The binder covers a mostly helical face of the target, a DUF309 domain-containing protein from Acidobacteriota. One side of this face is polar and charged, with histidine, arginine and acidic side chains. The other is greasier, built from leucine, valine and proline, and a short loop carrying an acid and a lysine borders it. The binder is a 63-residue minibinder that lays strands and loops across both regions. The structures and binding outcomes described here all come from computation by a structure prediction model, not from measurement. Each design is compared with the template, meaning the best design so far, and replaces it only if it is predicted to bind better.

Target sequence: MNDSEFVRAVERCEFPKESFHHRDHIRLAWIYLRQCDRGEAERRMADTIRRFAAHHGVTDKYHETITLAWMRLVAHALAQAPDAALQDLVGRVPSLLDKNAIAEYYSDAVLQSDAAKSAWAEPDKRPLP
Starting binder, the first template: QPLPLEHEVIEEKIKDENGKEVPVWRVAAIYEDEDGNLFLKTTIYFFDNERDGKKEETVERIN

Backbone model:
């Protein structure tokens, strides 16, 4: 599935929910950040993931702070290598594939909070790059 | 983590302990420490439902 087909499938909620994993989240972030500035890419990501969760009846699974934190991490990596293909970006920064990497920035207390789930929360351990 | 000197990323399927094929990304990278020691770090990242976001990693000094 090429990048255009992938994005369309996710945005139309046609991508299989059971197949949408962390690497797919990172791929989507990488695509949006290549297409538009960070502010626009963040809005698109949040809207797409919220709609995907709502379509599959798991709206309570949406986490705004985690979603946007990953956008910040991918954006930082891409800023260091603006033309990187996804696999090259991951090769340069393997932690992008480590779903637990945000624990370097956020405590469990913040991530579990309703506040962080519904709106952006600043990291409480280390600043995001 | 400093930038690796070299890296390779391969998307593949491997068999788990039950013989089930699971999707992974294999990342092999060479790092140099401040003393000039070279390390091959090989990390397998899992993306199946049971292991999403988990990894297995080996590190081997190569010089």
């Amino acid at each position: 599935m090429n990048d255009s087909e992938f994005v369309r499938a996710v945005e139309r909620c046609e991508f299989p929910k059971e197949s949408f994993h962390h690497r797919d989240h990172i791929r989507l972030a990488w695509i949006y950040l290549r297409q538009c500035d960070r502010g626009e890419a963040e809005r698109r990501m949040a809207d797409t993931i919220r709609r995907f969760a709502a379509h599959h009846g798991v709206t309570d699974k949406y986490h705004e702070t985690i979603t946007l934190a990953w956008m910040r991490l991918v954006a930082h990596a891409l800023a260091q290598a603006p033309d990187a293909a996804l696999q090259d970006l991951v090769g340069r920064v393997p932690s992008l594939l480590d779903k637990n990497a945000i624990a370097e920035y956020y405590s469990d207390a913040v991530l579990q909070s309703d506040a962080a789930k519904s709106a952006w929360a600043e990291p409480d351990k280390r600043p995001l790059p | 983590q400093p930038l690796p000197l070299e890296h390779e990323v391969i998307e593949e399927k491997i068999k788990d302990e039950n013989g089930k094929e699971v999707p992974v990304w294999r990342v092999a990278a060479i790092y140099e420490d401040e003393d000039g020691n070279l390390f091959l770090k090989t990390t397998i990242y899992f993306f199946d439902n049971e292991r999403d976001g988990k990894k297995e990693e080996t590190v081997e000094r190569i010089n």

At the outset, the binder's Trp25 spans the target's Arg23, Leu86, Gln87, Val90 and Leu97. Around it, binder residues Glu11, Asp52 and Lys55 form salt bridges with the target's Arg23, Lys99 and Asp98 respectively.

The first design combines Pro4Ile with Tyr45Lys. In the template, Pro4 lies in a binder loop against the target's Arg92. Tyr45, on strand 3, packs against Pro94, Leu97 and Asp98 and hydrogen-bonds to the backbone of Pro94. The Pro4Ile/Tyr45Lys variant is predicted to lose a great deal of affinity for the target, so the template stands. The model finds no reliable placement for either new side chain. A likely factor is that lysine gives up the aromatic ring that covered Pro94 and Leu97.

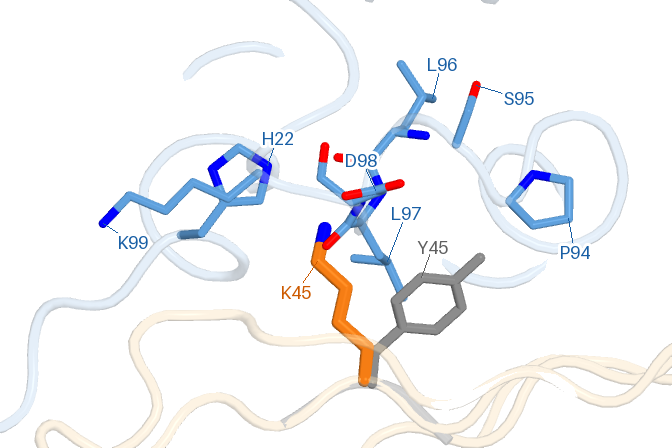
Close-up of Tyr45Lys laid onto the earlier design's pose, with the old side chain gray, the new one orange and target residues including Pro94, Leu97 and Asp98 blue. The close-ups each come from a single predicted structure, whose polar contacts are dashed; the text goes by what most predictions agree on, which may be fewer bonds.

The next design carries Asp35Asn and Tyr45Phe. Asp35 sits in a binder loop with no steady contact to the target, while Tyr45 holds the contacts just described. Relative to the template, Asp35Asn/Tyr45Phe probably binds better, by the model's estimate, and it becomes the new template. Phe45 still packs on Pro94, Leu97 and Asp98 but no longer hydrogen-bonds to Pro94, and Asn35 touches nothing steadily. Perhaps a wholly nonpolar ring suits the proline and leucine better, though the two mutations are not separated.

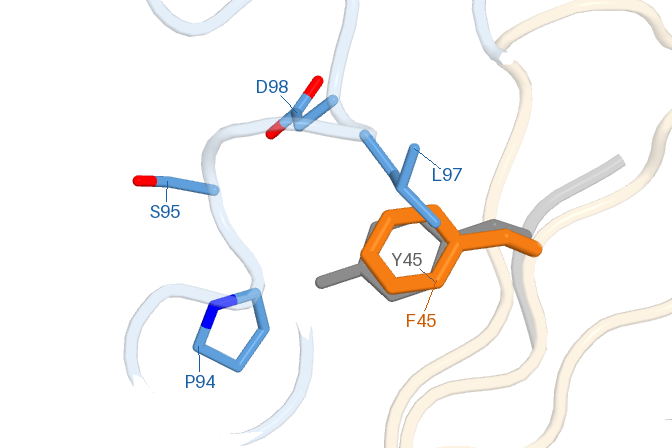
Close-up of Tyr45Phe with the target's Pro94, Ser95, Leu97 and Asp98.

Three mutations come next: Pro4Ile, Val27Tyr and Asn49Asp. Pro4 rests on the target's Arg92, Val27 on strand 2 packs against Pro94, and Asn49, in a loop, hydrogen-bonds to His21. With all three in place, the overall complex seems more loosely bound in the prediction, and the template is kept. Tyr27 now reaches Gly91 as well as Pro94, and Asp49 keeps its bond to His21, but Ile4 has no steady contact. Elsewhere, binder residue Leu3 leaves Arg92, His7 loses its hydrogen bond to Asp88 and Trp25 loses Arg23. New contacts from Val9, Pro23 and Phe47 do not appear to compensate. The bulk of Tyr27 may disturb its neighbors.

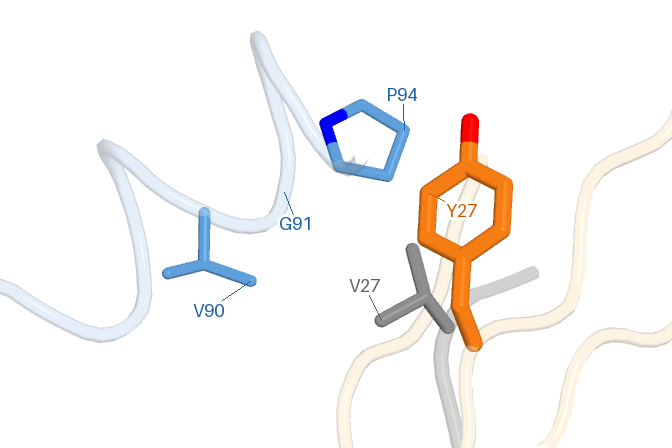
Close-up of Val27Tyr with the target's Val90, Gly91 and Pro94.

Two loop residues change together in Phe47Leu/Asn49His. Phe47 packs on the target's Arg23 and makes a hydrogen bond to His21 through its own backbone, and Asn49 also hydrogen-bonds to His21. The reading of this pair is a probable gain in predicted affinity, and it becomes the template. Leu47 preserves both contacts of the phenylalanine, while His49 hydrogen-bonds to Glu18 as well as His21. Histidine can carry positive charge, which may suit the acidic Glu18, but the share owed to each mutation is unknown.

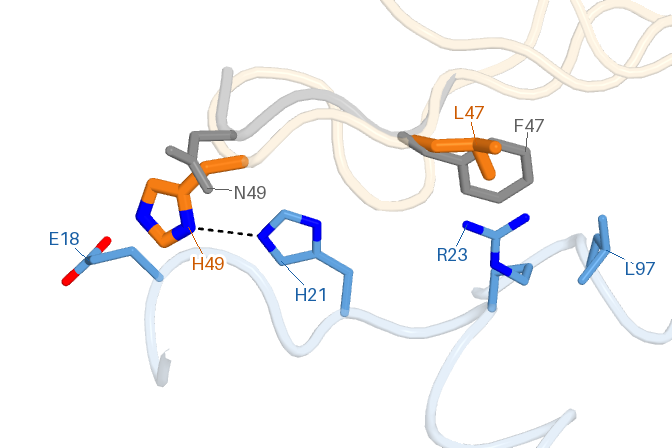
Close-up of Phe47Leu and Asn49His with the target's Glu18, His21, Arg23 and Leu97.

The following design combines His7Phe, Val27Ile and His49Asp. On strand 1, His7 hydrogen-bonds to the target's Asp88 and packs on Gly91. Val27 lies against Pro94, and His49 bonds to Glu18 and His21. Taken as a set, these mutations appear to disfavor binding strongly in the model, and the template remains. Phe7 packs on Asp88, Gly91 and Arg92, and Ile27 gains Val90, yet the hydrogen bonds to Asp88 and Glu18 are gone, as is Leu3's contact with Arg92. A nonpolar ring cannot replace a hydrogen bond to an acid, which may account for part of the loss.

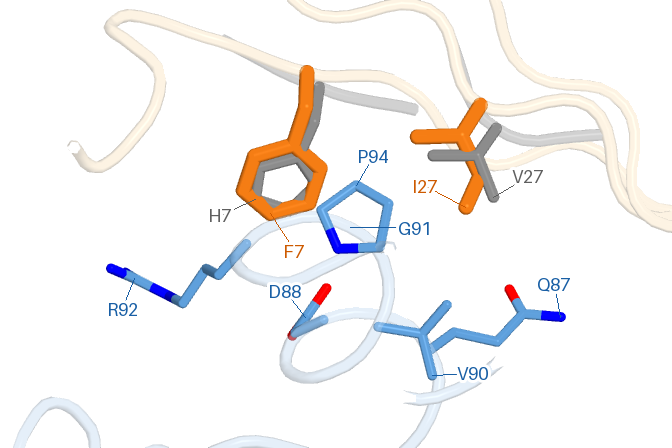
Close-up of His7Phe and Val27Ile with target residues including Asp88, Val90, Gly91, Arg92 and Pro94.

Next come Trp25Gln and Asp52Gln. Trp25, on strand 2, has the broadest contact of any binder residue. Asp52, in a loop, packs on the target's His21, hydrogen-bonds to the backbone of His22 and forms a salt bridge with Lys99. Introduced into the template, the pair produces a large predicted loss in binding and is not carried forward. Neither glutamine can be placed with confidence. Glutamine has neither tryptophan's large aromatic surface nor aspartate's charge, so both changes plausibly hurt.

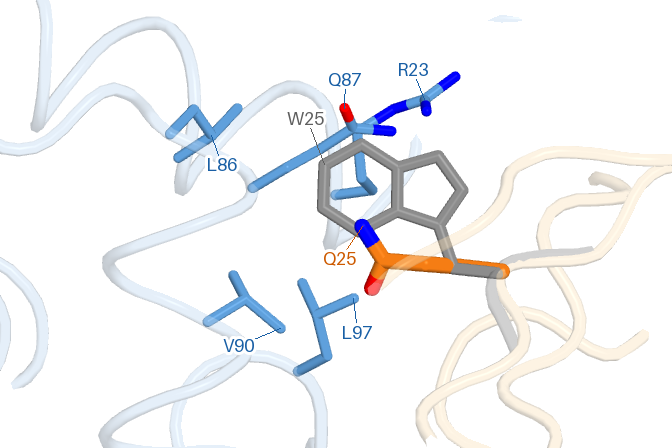
Close-up of Trp25Gln laid onto the earlier design's pose, with the target's Arg23, Leu86, Gln87, Val90 and Leu97.

Leu47Pro and Asp52Asn form the next design. Leu47 supplies its backbone hydrogen bond to the target's His21 and packs on Arg23; Asp52 holds the His21, His22 and Lys99 contacts. This variant is predicted to lose much of its affinity for the target, and the template does not change. Pro47 now packs on His21 without the hydrogen bond, and Asn52 makes no steady contact. Binder residue Asp48 partly steps in, packing on His21 and bonding to the backbone of His22, and Val9 gains Val90. Neutral asparagine cannot form the salt bridge with Lys99, a probable part of the cost.

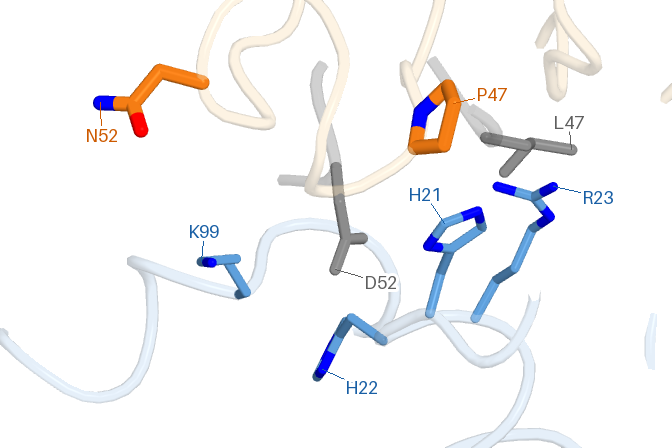
Close-up of Leu47Pro and Asp52Asn with the target's His21, His22, Arg23 and Lys99.

Phe45Met and His49Ser are then tried together. Phe45 packs on the target's Pro94, Leu97 and Asp98, and His49 hydrogen-bonds to Glu18 and His21. Relative to the template, Phe45Met/His49Ser probably binds far worse, according to the model, so the template stays. No dependable position emerges for either residue. Methionine is nonpolar but not aromatic, which hints that the flat ring at position 45 matters, although the serine may contribute.

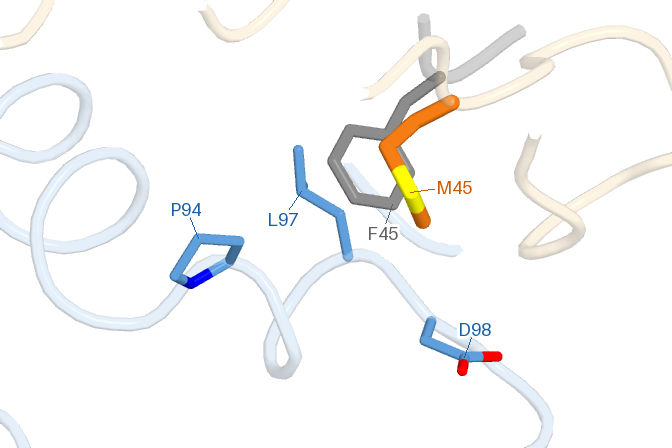
Close-up of Phe45Met with the target's Pro94, Leu97 and Asp98.

The mutations Val9Ile and Asp48Glu are both conservative. Val9, on strand 1, packs on the target's Gln87, and Asp48, in a loop, only grazes His21. With them, the overall complex seems much more loosely bound in the computed result, and the template is retained. Neither side chain settles into a trustworthy pose. Why such small changes should cost so much is not visible in the contacts.

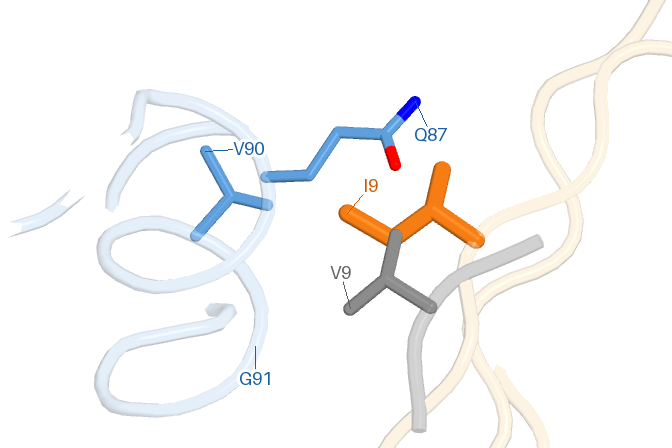
Close-up of Val9Ile with the target's Gln87, Val90 and Gly91.

Asp52Thr and Gly53Trp alter adjacent residues. Asp52 makes its salt bridge with the target's Lys99 along with its His21 and His22 contacts; Gly53, at strand 4, lies at the fringe of Lys99 and Asn100. The reading of this pair is a probable and large loss in predicted affinity, leaving the template in place. The model commits to no position for either new residue. Threonine has no charge to offer Lys99, and tryptophan is a very bulky replacement for glycine; either could contribute.

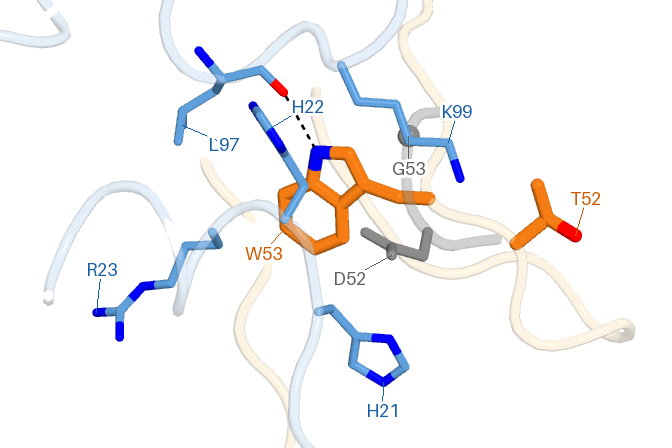
Close-up of Gly53Trp and Asp52Thr with the target's His21, His22, Arg23, Leu97 and Lys99.

Three mutations, Pro4Glu, Glu11Leu and Asp52Leu, make up the next design. Pro4 packs on the target's Arg92, Glu11 on strand 1 forms a salt bridge with Arg23, and Asp52 forms one with Lys99. Taken together, they appear to disfavor binding by a wide margin in the prediction, and the template holds. None of the three is placed with confidence. Leucine cannot form salt bridges, so the likely loss of two of them offers a reasonable, if partial, explanation.

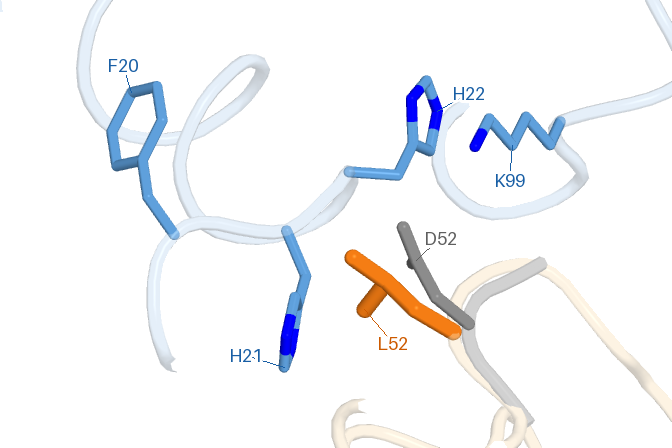
Close-up of Asp52Leu laid onto the earlier design's pose, with the target's Phe20, His21, His22 and Lys99.

Next is Val27Ile/Lys41Arg/His49Thr. Val27 packs on the target's Pro94, Lys41 on strand 3 has no steady contact, and His49 bonds to Glu18 and His21. Introduced into the template, the three produce a large predicted loss in binding and are set aside. Ile27 gains Val90, Arg41 still touches nothing steadily, and Thr49 hydrogen-bonds to His21 and to the backbone of Glu18. With so much of the contact pattern intact, the contacts do not explain the result.

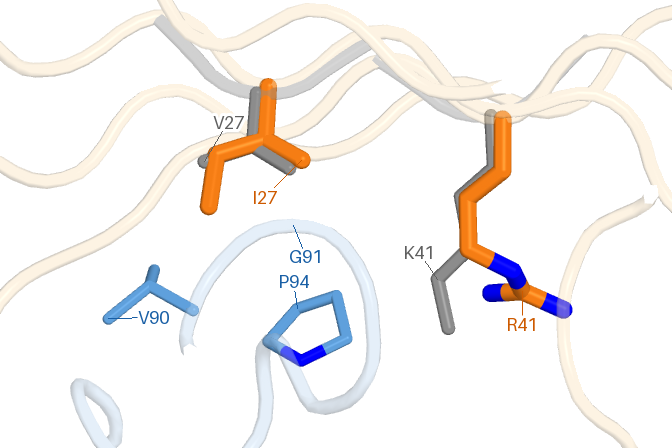
Close-up of Val27Ile and Lys41Arg with the target's Val90, Gly91 and Pro94.

Ala29Gly, Phe39Tyr and Thr42Ile change residues on strands 2 and 3 of the binder, none of which steadily touches the target. The variant is predicted to gain affinity for the target and becomes the new template. The replacements make no steady contact either. Any benefit presumably arises indirectly, perhaps through the binder's own fold, but the contacts cannot show this or say which mutation matters.

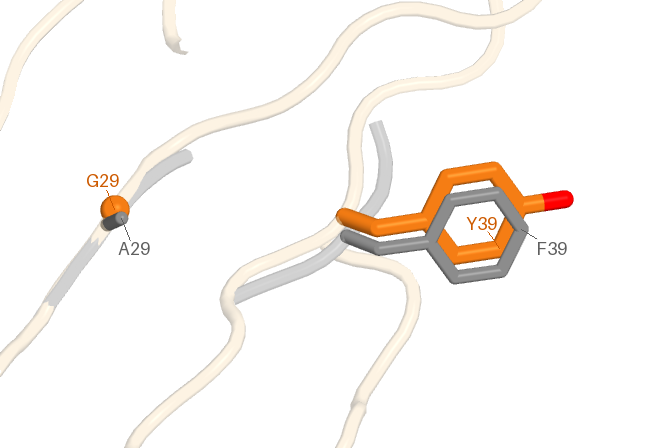
Close-up of Ala29Gly and Phe39Tyr, with no target residue close enough to be drawn.

The next design joins Gln1Phe, Pro4Met and Lys55Asp. Gln1 has no steady contact, Pro4 packs on the target's Arg92, and Lys55, on strand 4, packs on Asp98 and forms a salt bridge with it. Relative to the template, this combination probably binds far worse by computation, and the template persists. The new residues lack a reliable pose. Lys55Asp would set one negative charge near another at Asp98, a likely source of repulsion.

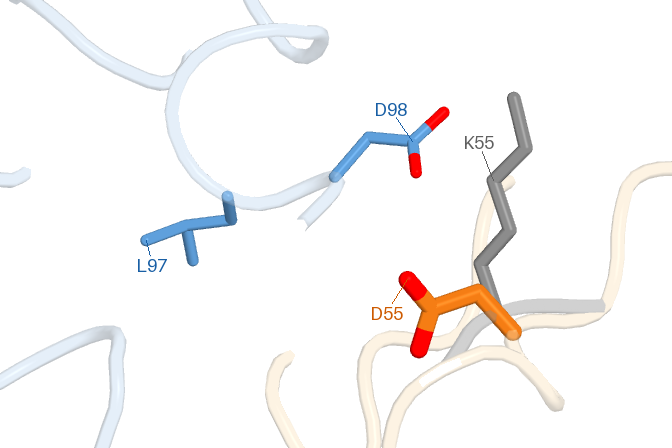
Close-up of Lys55Asp laid onto the earlier design's pose, with the target's Leu97 and Asp98.

Tyr31Met and Leu47Ile follow. Tyr31, on strand 2, makes only marginal contact with the target's Pro94, whereas Leu47 packs on Arg23 and bonds to His21 through its backbone. With both mutations, the overall complex seems far more loosely bound in the model, so the template is unchanged. Met31 has no steady contact, but Ile47 reproduces both of leucine's. The loss of a marginal contact hardly explains so large a drop, and its cause remains open.

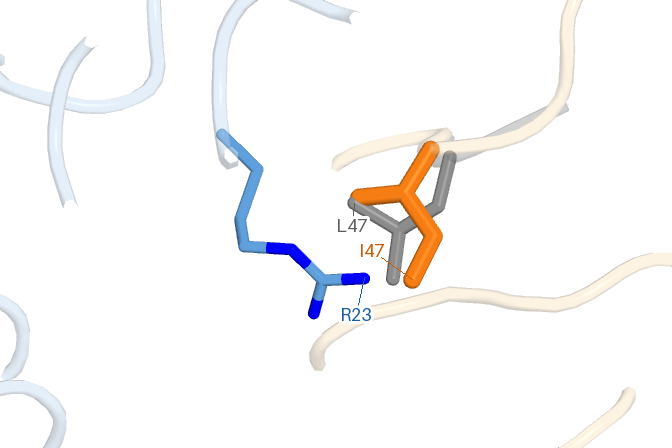
Close-up of Leu47Ile with the target's Arg23.

Val9Ala and Asp48Asn revisit two positions. Val9 packs on the target's Gln87, and Asp48 sits at the edge of His21. The reading here is a probable loss in predicted affinity, and the template is kept. Ala9 contacts Gln87 and Val90, Asn48 remains marginal, and His7 gains Arg92. Against that, Leu3 loses Arg92 and Asp52 loses its bond to the backbone of His22. Alanine's smaller nonpolar surface may weaken the packing.

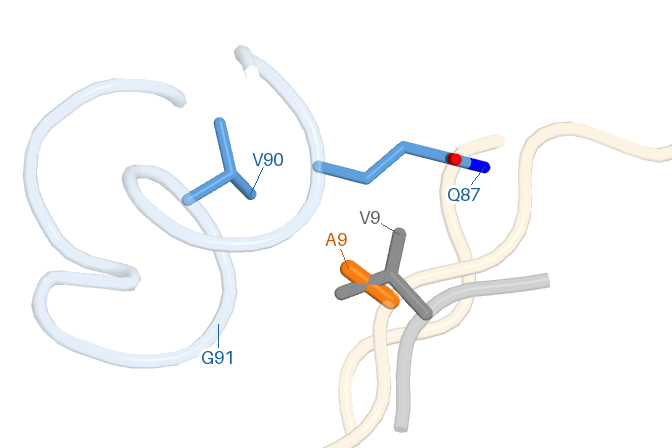
Close-up of Val9Ala with the target's Gln87, Val90 and Gly91.

Leu3Tyr and His7Leu are introduced together. Leu3, in a loop, packs on the target's Arg92; His7 hydrogen-bonds to Asp88 and packs on Gly91. As a pair, they appear to disfavor binding strongly in the prediction, and the template stays. Neither residue finds a convincing position. Leucine cannot hydrogen-bond to Asp88 through its side chain, a plausible contributor.

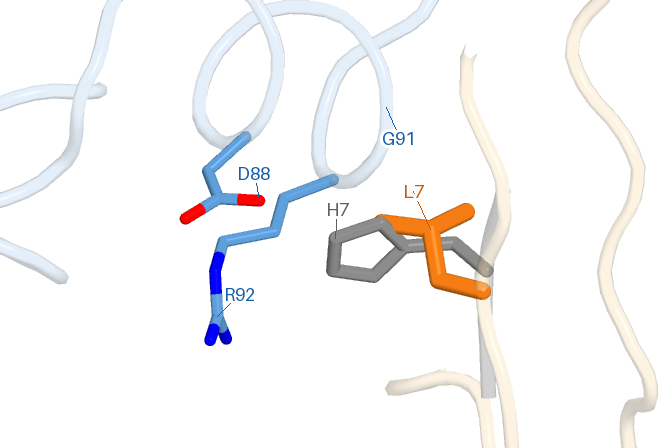
Close-up of His7Leu with the target's Asp88, Gly91 and Arg92.

His7Phe and Val27Ile now return without a change at position 49. His7 bonds to the target's Asp88 and packs on Gly91, and Val27 packs on Pro94. Introduced into the template, the pair produces a large predicted loss in binding and is not adopted. Phe7 packs on Asp88, Gly91 and Arg92, Ile27 reaches Val90, and His49 bonds to the backbone of Glu18, but Leu3 leaves Arg92. The missing hydrogen bond to Asp88 again offers a likely reason. Aspartate at position 49 is evidently not required for a large loss with this pair.

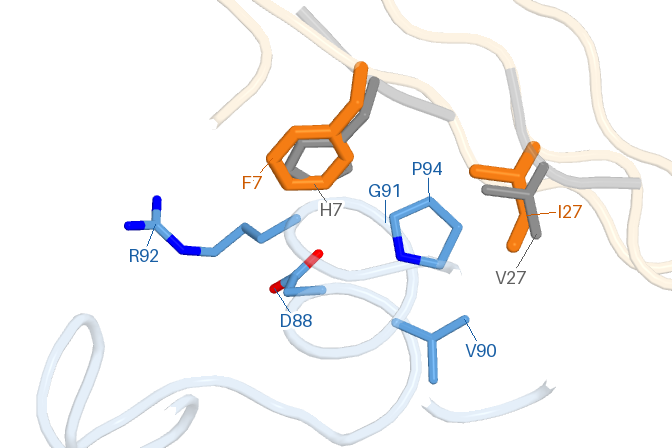
Close-up of His7Phe and Val27Ile with the target's Asp88, Val90, Gly91, Arg92 and Pro94.

The overall best is therefore the design with Ala29Gly, Phe39Tyr and Thr42Ile, built upon Asp35Asn, Tyr45Phe, Phe47Leu and Asn49His. It is predicted to bind far better than the starting binder, with a confidently modelled interface.

Final binder: QPLPLEHEVIEEKIKDENGKEVPVWRVAGIYEDENGNLYLKITIFFLDHERDGKKEETVERIN

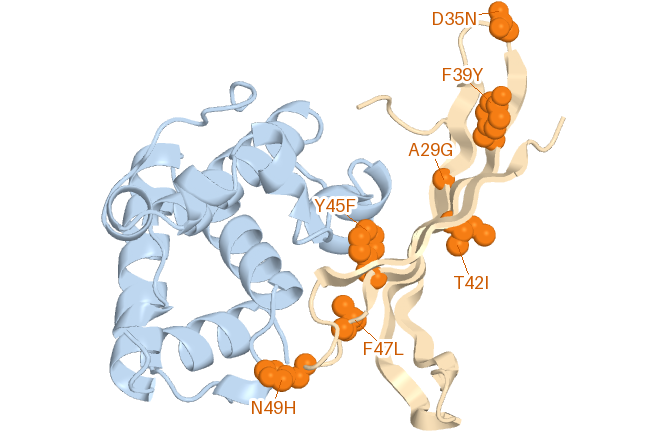
The whole final complex, with the target pale blue, the binder pale orange and the side chains that differ from the start shown as orange spheres.

For this target, the predictions favor a broad aromatic anchor at binder position 25, where tryptophan covers Arg23, Leu86, Gln87, Val90 and Leu97. They also favor an aromatic residue at position 45 against Pro94, Leu97 and Asp98: phenylalanine appears in an improved design, while lysine and methionine appear in much weaker ones. Around this core, charges should complement the target: glutamate at 11 for Arg23, aspartate at 52 for Lys99 and lysine at 55 for Asp98. Every design that replaces Asp52 is predicted to be far worse, whether the newcomer is polar or greasy. Histidine at 7 is favored for its hydrogen bond to Asp88, since both phenylalanine and leucine there accompany large losses.

Other positions call for restraint. Valine is the favored residue at 9 and 27, and designs with larger side chains at either site, or a smaller one at 9, fare worse. Leucine at 47 and histidine at 49 arrive together in an improved design, and later replacements of either accompany large losses. Proline at 4 is best left against Arg92. The predictions thus advise against discarding aromatic cover, removing or reversing matched charges, and assuming that extra contacts mean tighter binding. These lessons remain provisional, because every mutation was tested in company and none has its effect isolated.